# Fitting a nanobody to LptE

How can a binder cover greasy side chains while satisfying the charges and backbone polar groups lying among them? That is the problem posed by a mixed surface of strand, loop and helix on the LPS-assembly lipoprotein LptE from Burkholderiales. All structures and outcomes here are computed predictions, untested by experiment.

Target sequence: MRAHFPSFARACAALLLTTTLATTLTACGFHLRGSDGAYNMPFSSIYLAFPDTSPLGNELKRNLRAGDKVVIAPKPEGAQARFEVLSEARNKAILSLNNLGRVREYLLSYTLVFQVRDATGNLLLGPTEITLRRNLAFSEEALLAKEGEEALLYRDMQSDLVQQIMRRLAALKAQ

Starting nanobody: EVQLVESGGGLVQAGGSLRLSCVASGIDIEYDNLAWYRQPPGNERDWVATIGPVSIFYADSVKGRFTVSRDNAKNTLYLQMNSLEPEDTATYYCWDFDYDIWGQGTLVTVSS

Structure prediction before any mutation:
Amino acid sequence: MRAHFPSFARACAALLLTTTLATTLTACGFHLRGSDGAYNMPFSSIYLAFPDTSPLGNELKRNLRAGDKVVIAPKPEGAQARFEVLSEARNKAILSLNNLGRVREYLLSYTLVFQVRDATGNLLLGPTEITLRRNLAFSEEALLAKEGEEALLYRDMQSDLVQQIMRRLAALKAQ
Amino acid sequence: EVQLVESGGGLVQAGGSLRLSCVASGIDIEYDNLAWYRQPPGNERDWVATIGPVSIFYADSVKGRFTVSRDNAKNTLYLQMNSLEPEDTATYYCWDFDYDIWGQGTLVTVSS
């Protein structure tokens, strides 16, 4: 009790200093991780009109939530923005043939047509088309390996599409 | 430098026609999503039409009256506006969505 009185005051001051430092470090770390600071959305809530099982919709939700600045609205009513899908399609077409008239390359494409409405139903972004393309070199001798490569290319295009959607959402302006 | 420049606005009587042009420089617009927006006096900017690589879309208020087109050789976006009404009075802007670049706008006034 005797000599510990001054030590007690120093211990309390040290605890306050450590607590303050810890809170500041934690806040800084989480802000910088979310969206790499690349995405400032002009809305605080958004409804995504995708089926619950949509891989594209689920990846987009994860990216929007990672920013911690936008709430995913469960219903379109009351959302400040409404993301609406007009069409979503994947296509695989022959790009080239070899000297024997067999497929040499396929062209894989992934097309989304979407629009964005505000809370009043006005179009913030009118119907917009994003098309992504990848070449797939084909070999009948390596068919199973090429099916795996095709799946990877579509997953890569989906991730690219999500990033393009994120950029376009961030580019929306109050007009 | 990259820019879009609108032209072709002016004063026209109701029922008349105008063709707006949007000339791009510093970029190639051939495969871009391009749009026309309009801002009526004292109001928010409204979407009019979009031309993408494959698809064309119109706002319901202009369907059948307005036609958007692209001339790749001239690097130019067009808006043909027919059967103009006083509510079409606005400053018209072109937008390259892919580069996020707006033109300066061109004023269209439709008199009764």
């Amino acid at each position: 009790m005797r000599a510990h009185f001054p030590s007690f005051a120093r211990a309390c001051a040290a605890l306050l200093l450590t607590t303050t430092l810890a809170t500041t470090l934690t806040a800084c770390g989480f802000h910088l991780r979310g969206s790499d600071g690349a995405y400032n959305m002009p809305f605080s809530s958004i409804y995504l009109a995708f089926p619950d099982t949509s891989p594209l919709g689920n990846e987009l939700k994860r990216n929007l939530r990672a920013g911690d600045k936008v709430v995913i609205a469960p219903k379109p009513e009351g959302a400040q923005a409404r993301f609406e899908v007009l069409s979503e399609a994947r296509n695989k077409a022959i790009l080239s043939l070899n000297n024997l008239g067999r497929v040499r390359e396929y062209l894989l494409s992934y097309t989304l047509v979407f629009q964005v409405r505000d809370a009043t139903g006005n179009l913030l972004l009118g119907p917009t088309e994003i098309t992504l393309r990848r070449n797939l070199a084909f070999s009948e001798e390596a068919l199973l390996a090429k099916e795996g490569e095709e799946a990877l290319l579509y997953r890569d295009m989906q991730s690219d599409l999500v990033q393009q959607i994120m950029r376009r959402l961030a580019a929306l302006k109050a007009q | 430098e990259v820019q879009l420049v609108e032209s072709g606005g002016g004063l026209v009587q109701a029922g008349g026609s105008l063709r707006l042009s949007c000339v791009a420089s510093g970029i190639d617009i051939e495969y871009d999503n391009l749009a026309w927006y309009r801002q009526p006096p004292g109001n928010e900017r409204d979407w009019v039409a979009t031309i993408g690589p494959v698809s064309i879309f119109y706002a319901d208020s202009v369907k059948g009256r307005f036609t958007v087109s692209r001339d790749n050789a001239k690097n130019t976006l067009y808006l043909q506006m027919n059967s103009l009404e006083p509510e079409d009075t606005a400053t018209y802007y072109c937008w390259d969505f892919d580069y996020d670049i707006w033109g300066q706008g061109t004023l269209v006034t439709v008199s009764s």

Each step makes one or two swaps in the best design so far.

## CDR2, the second binding loop

The first step is Ser55→Glu/Phe57→Trp. The starting nanobody has no reliable placement on LptE, so neither old residue has known partners. The pair ranks lower. With an added charge and a larger ring, the placement is still uncertain, and neither swap can be singled out.

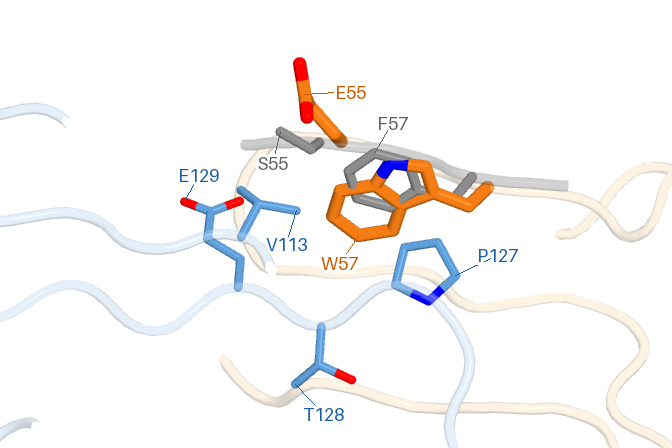
Ser55→Glu/Phe57→Trp, with old side chains in gray, new ones in orange, and target Val113, Pro127, Thr128 and Glu129 in blue. Each close-up shows one of several predicted models, with close polar atoms joined by dashes; the discussion ignores those that don't recur across predictions.

Thr50→Ile replaces a small polar side chain, also without assignable contacts, with a hydrocarbon. This is predicted to be deleterious. No dependable interface emerges to explain why.

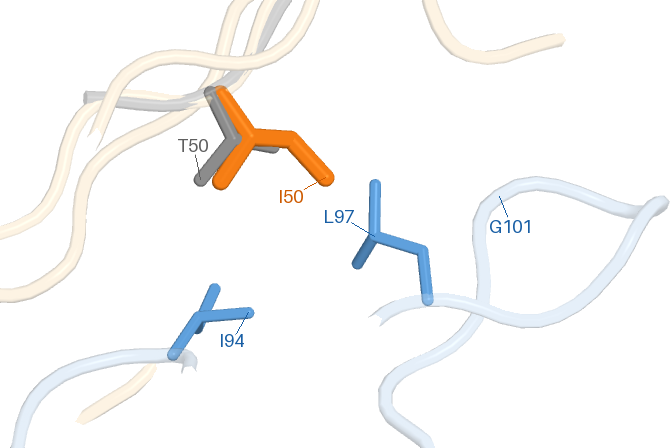
Thr50→Ile near target Ile94, Leu97 and Gly101, with the old binder overlaid on the new pose.

Thr50→Glu puts a negative charge at the same position. Predicted affinity falls, and the binding mode remains unresolved. Threonine thus outranks both a greasier and a charged replacement, for no visible reason.

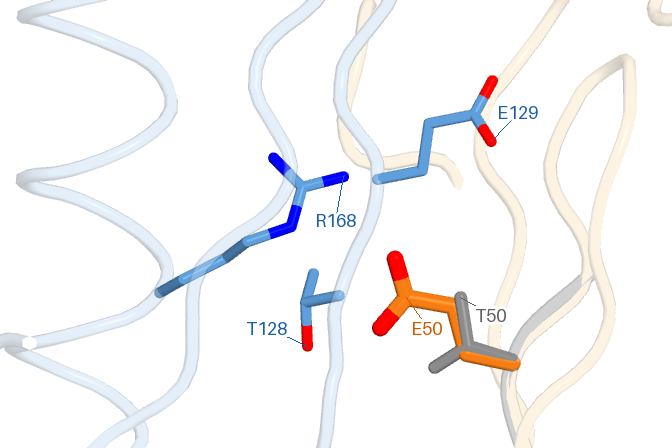
Thr50→Glu near target Thr128, Glu129 and Arg168, with the old binder overlaid on the new pose.

Val54→Thr, again on the unplaced starting design, exchanges a methyl group for a hydroxyl. The variant is a better predicted binder and becomes the best design so far. It docks in a defined way, with Thr54 hydrogen bonding to target Glu129 through both backbone and side chain. Threonine keeps valine's branched shape while adding a donor, which plausibly helps the loop settle beside this acidic residue.

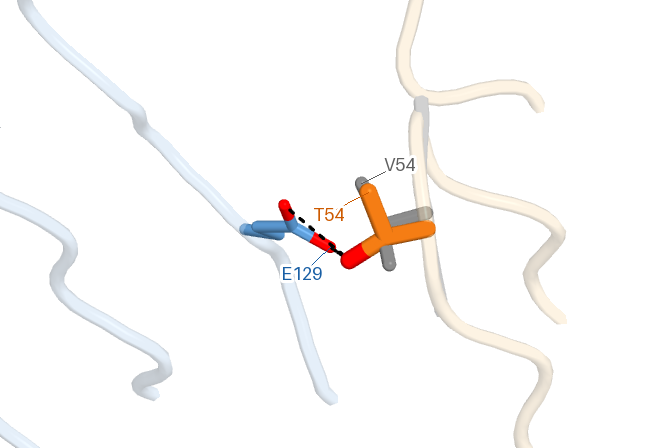
Val54→Thr beside target Glu129.

## Around the target's Glu129 strand

Pro53→Glu replaces a ring that rests against target Glu129. The swap is predicted to be neutral and is not kept. In a shifted pose, Glu53 forms a salt bridge with target Arg133 but lies near the like charge of Glu129. Binder Thr50 gains a hydrogen bond to the backbone of target Pro127, and binder Arg45 no longer crowds target Lys173, while the backbones of binder Phe97 and Asp98 lose their bonds to target Arg168. Gains and losses appear to cancel.

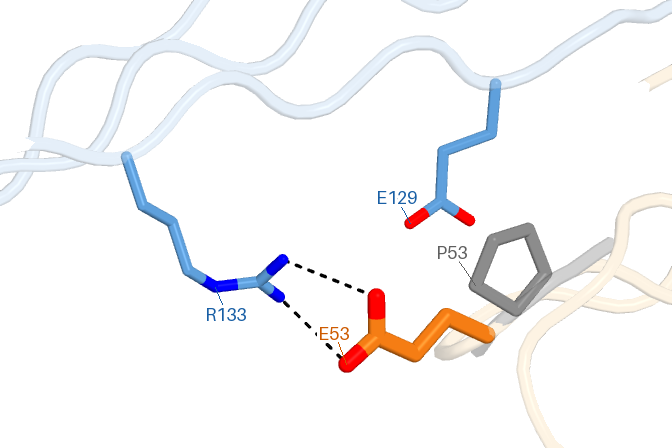
Pro53→Glu with target Glu129 and Arg133.

Pro53→Lys puts the opposite charge where proline meets target Glu129. Predicted affinity falls sharply, and the nanobody can no longer be placed reliably. Lysine might seem a natural partner for glutamate, but target Arg133 is also within reach and may repel it.

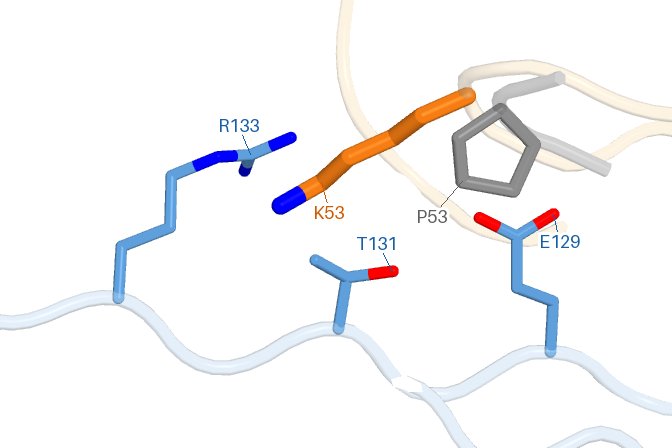
Pro53→Lys with target Glu129, Thr131 and Arg133.

In CDR1, Asn33→Gln lengthens a residue that lies against target Thr128 and Glu129 and hydrogen bonds to the latter's backbone. The result is far inferior by the score, with no trustworthy docking. The amide survives, so reach is the likely problem: an extra methylene can misalign a bond to a fixed backbone partner.

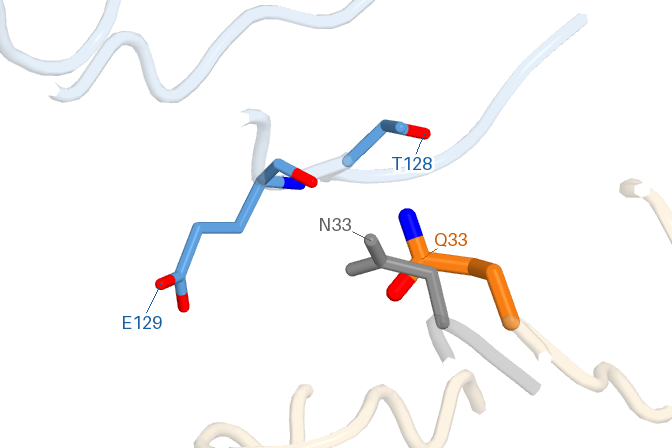
Asn33→Gln with target Thr128 and Glu129.

Asn33→Met/Thr54→Ser alters two residues that hydrogen bond to target Glu129. The design ranks far lower and loses its defined placement. Methionine lacks the amide, while serine keeps the hydroxyl, so suspicion falls on position 33, although the pair does not separate the effects.

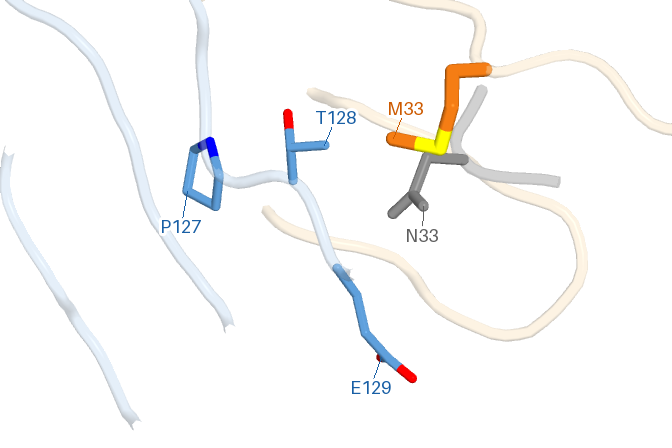
Asn33→Met with target Pro127, Thr128 and Glu129.

Next, Asn33→Gln/Pro53→Gln replaces both the amide bonded to target Glu129 and the ring leaning on it. This is a much poorer predicted binder, with an unresolved interface. Since Asn33→Gln alone has a similar effect, glutamine at 53 evidently offers no rescue.

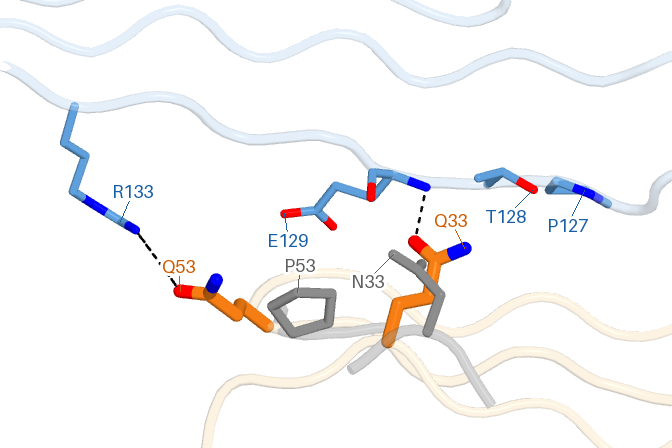
Asn33→Gln/Pro53→Gln with target Pro127, Thr128, Glu129 and Arg133.

Pro53→Leu/Tyr99→His changes the proline against target Glu129 and a CDR3 tyrosine that only grazes target Arg168. The pair is inferior by the score. Its pose is too uncertain to reveal new contacts or show which swap is responsible.

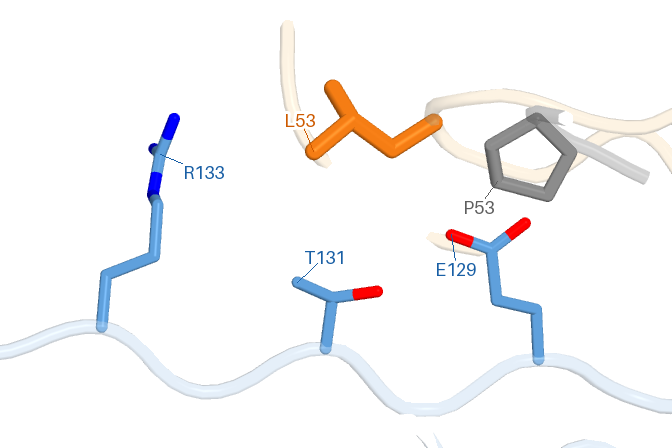
Pro53→Leu with target Glu129, Thr131 and Arg133.

Pro53→Glu/Phe57→Tyr revisits that proline and adds a hydroxyl to the ring covering target Val113 and Pro127. Predicted affinity rises, and both swaps are carried forward. As the pose shifts, Tyr57 keeps those partners and also reaches target Leu86. Glu53 pairs with target Arg133 and bonds through its backbone to target Glu129, despite their like charges. Binder Thr50 now touches target Pro127 and bonds to its backbone. Because Pro53→Glu alone is neutral, tyrosine seems to tip the balance, though perhaps only alongside the glutamate.

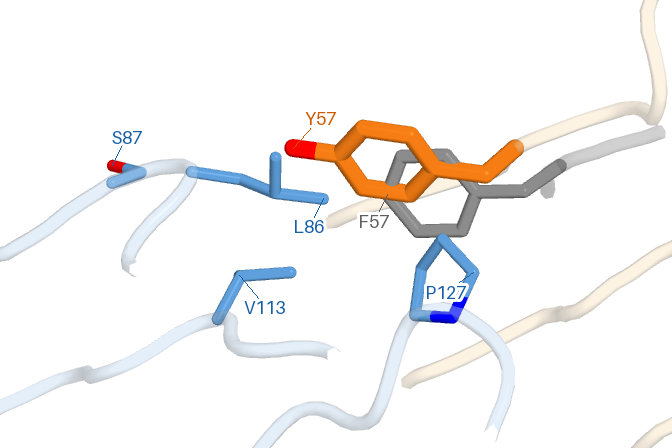
Phe57→Tyr with target Leu86, Ser87, Val113 and Pro127.

Ser55→Ala removes the hydroxyl from a residue whose backbone and side chain both hydrogen bond to target Glu129. The swap is predicted to be strongly deleterious. Alanine hardly reaches Glu129, binder Glu53 loses its backbone bond there, and binder Tyr57 leaves target Leu86. The serine probably anchors the surrounding loop as well as supplying its own bonds.

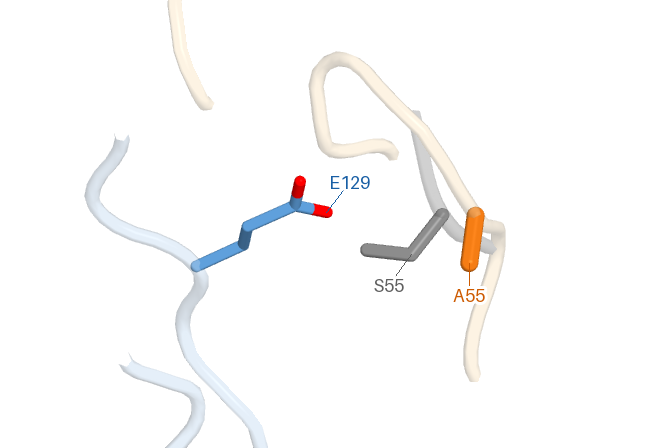
Ser55→Ala beside target Glu129, with the old binder overlaid on the new pose.

Thr54→Pro alters the neighbor, which holds target Glu129 in the same way. This variant ranks far lower and has no dependable pose. Proline has neither a backbone NH nor a hydroxyl to donate, and its ring may also distort the loop.

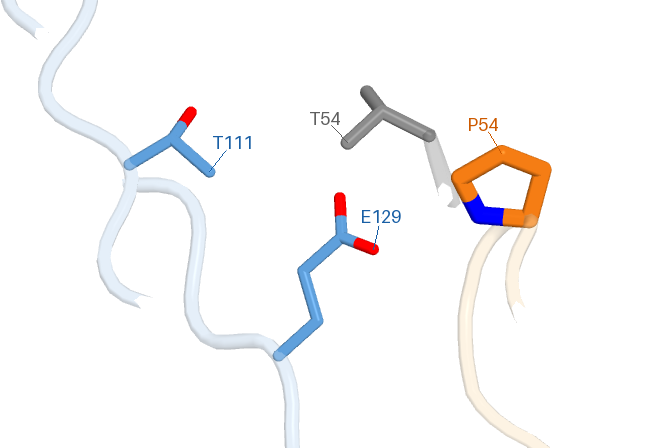
Thr54→Pro with target Thr111 and Glu129.

## The target's Leu123–Pro127 loop and its neighbors

In CDR3, Phe97→Ile replaces an aromatic ring lying against target Thr128 and Arg168. The design is superior by the score and becomes the best so far. Ile97 settles on target Leu125 instead, and the binder's framework Tyr37 gains a hydrogen bond to the backbone of target Leu124. Binder Thr50 gives up its hold on target Pro127, and binder Glu53 its backbone bond to target Glu129. The smaller, branched side chain may seat the nanobody well enough on this leucine-rich loop to outweigh those losses.

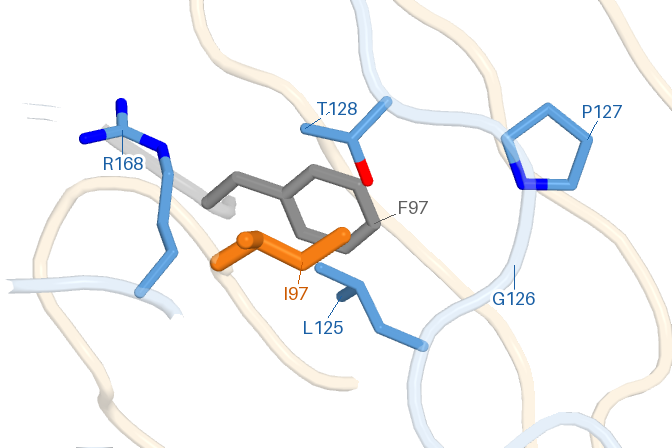
Phe97→Ile with target Leu125, Gly126, Pro127, Thr128 and Arg168.

Asn33→Arg/Thr50→Phe enlarges the asparagine bonded to the backbone of target Glu129 and a threonine now just brushing target Gly126 and Pro127. The result is a poorer predicted binder. It docks differently, with Phe50 against Pro127 and Arg33 only skimming that residue. The new packing probably cannot repay the loss of the asparagine's contacts, though either swap could drive the rearrangement.

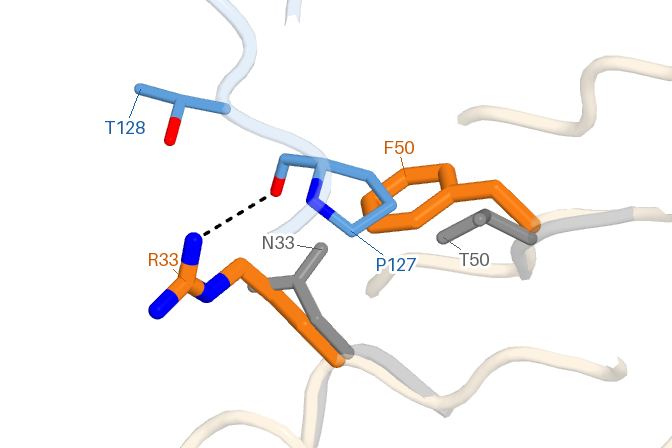
Asn33→Arg/Thr50→Phe near target Pro127 and Thr128, with the old binder overlaid on the new pose.

Thr54→Ile/Tyr57→Phe takes the hydroxyls from the threonine bonded to target Glu129 and from the tyrosine, which now rests on target Val113 and Pro127 without Leu86. Predicted affinity is about unchanged, and the pair is not kept. Ile54 retains the backbone bond and Phe57 the packing, while binder Glu53 regains its backbone bond to Glu129 and escapes the close like charge. These gains may offset the lost side-chain bond, or the hydroxyls may matter less in this background.

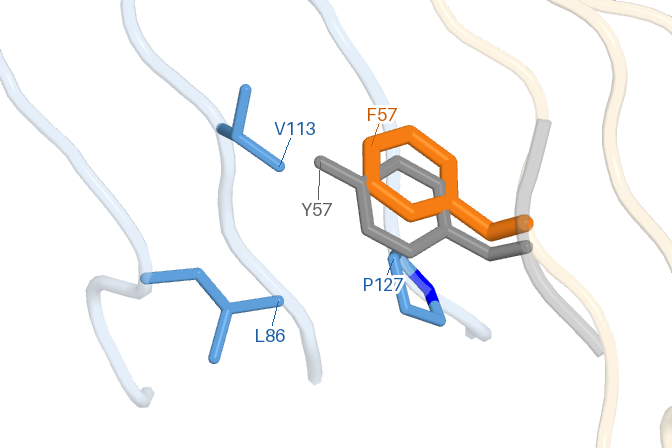
Tyr57→Phe with target Leu86, Val113 and Pro127.

Tyr57→Glu substitutes a carboxylate for the ring on target Val113 and Pro127. Predicted affinity drops steeply, and no reliable placement remains. This nonpolar patch accepts phenylalanine or tyrosine, but probably gives a charged group little in return for shedding its water.

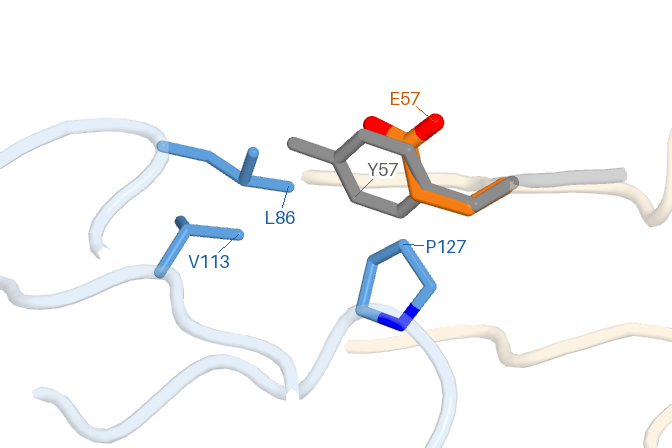
Tyr57→Glu with target Leu86, Val113 and Pro127.

## The whole interface

The best design overall carries Pro53→Glu/Val54→Thr/Phe57→Tyr/Phe97→Ile. It ranks far higher than the start, and its interface is predicted with confidence.

Final nanobody: EVQLVESGGGLVQAGGSLRLSCVASGIDIEYDNLAWYRQPPGNERDWVATIGETSIYYADSVKGRFTVSRDNAKNTLYLQMNSLEPEDTATYYCWDIDYDIWGQGTLVTVSS

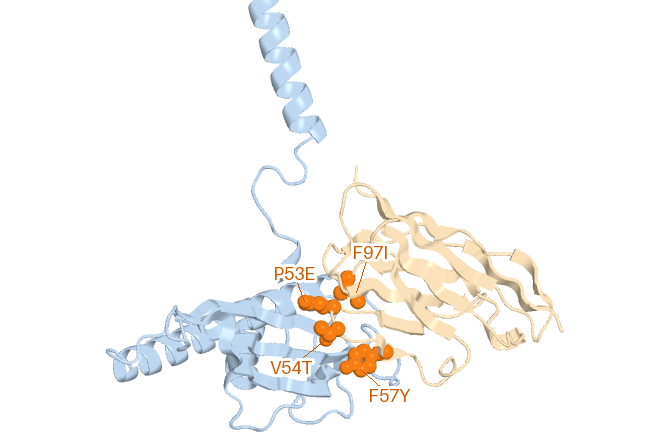
The final complex, with the target pale blue, the binder pale orange and side chains that differ from the start as orange spheres.

The predictions favor a binder that surrounds target Glu129 with short polar residues: Asn33 for its backbone, and Thr54 and Ser55 for further hydrogen bonds. Position 55 appears to need its hydroxyl, whereas at 54 the backbone NH seems more important, since isoleucine is tolerated alongside Phe57. Glutamate at binder position 53 reaches target Arg133 but brings no predicted gain alone.

Beside this polar center, the predictions favor an aromatic ring at binder position 57 over target Val113 and Pro127, and a branched hydrocarbon at 97, joining binder Trp95 on target Leu125. Other modelled contacts are not probed by any swap. Binder Tyr37 bonds to the backbone of target Leu124 and Gly126, binder Trp47 covers target Leu123, Gly126 and Pro127, and binder Asp98 forms a salt bridge with target Arg168.

On the binder, the predictions argue against longer side chains at 33, lysine at 53, proline at 54, alanine at 55 and glutamate at 57, and no replacement tried for Thr50 yields a higher-ranking design.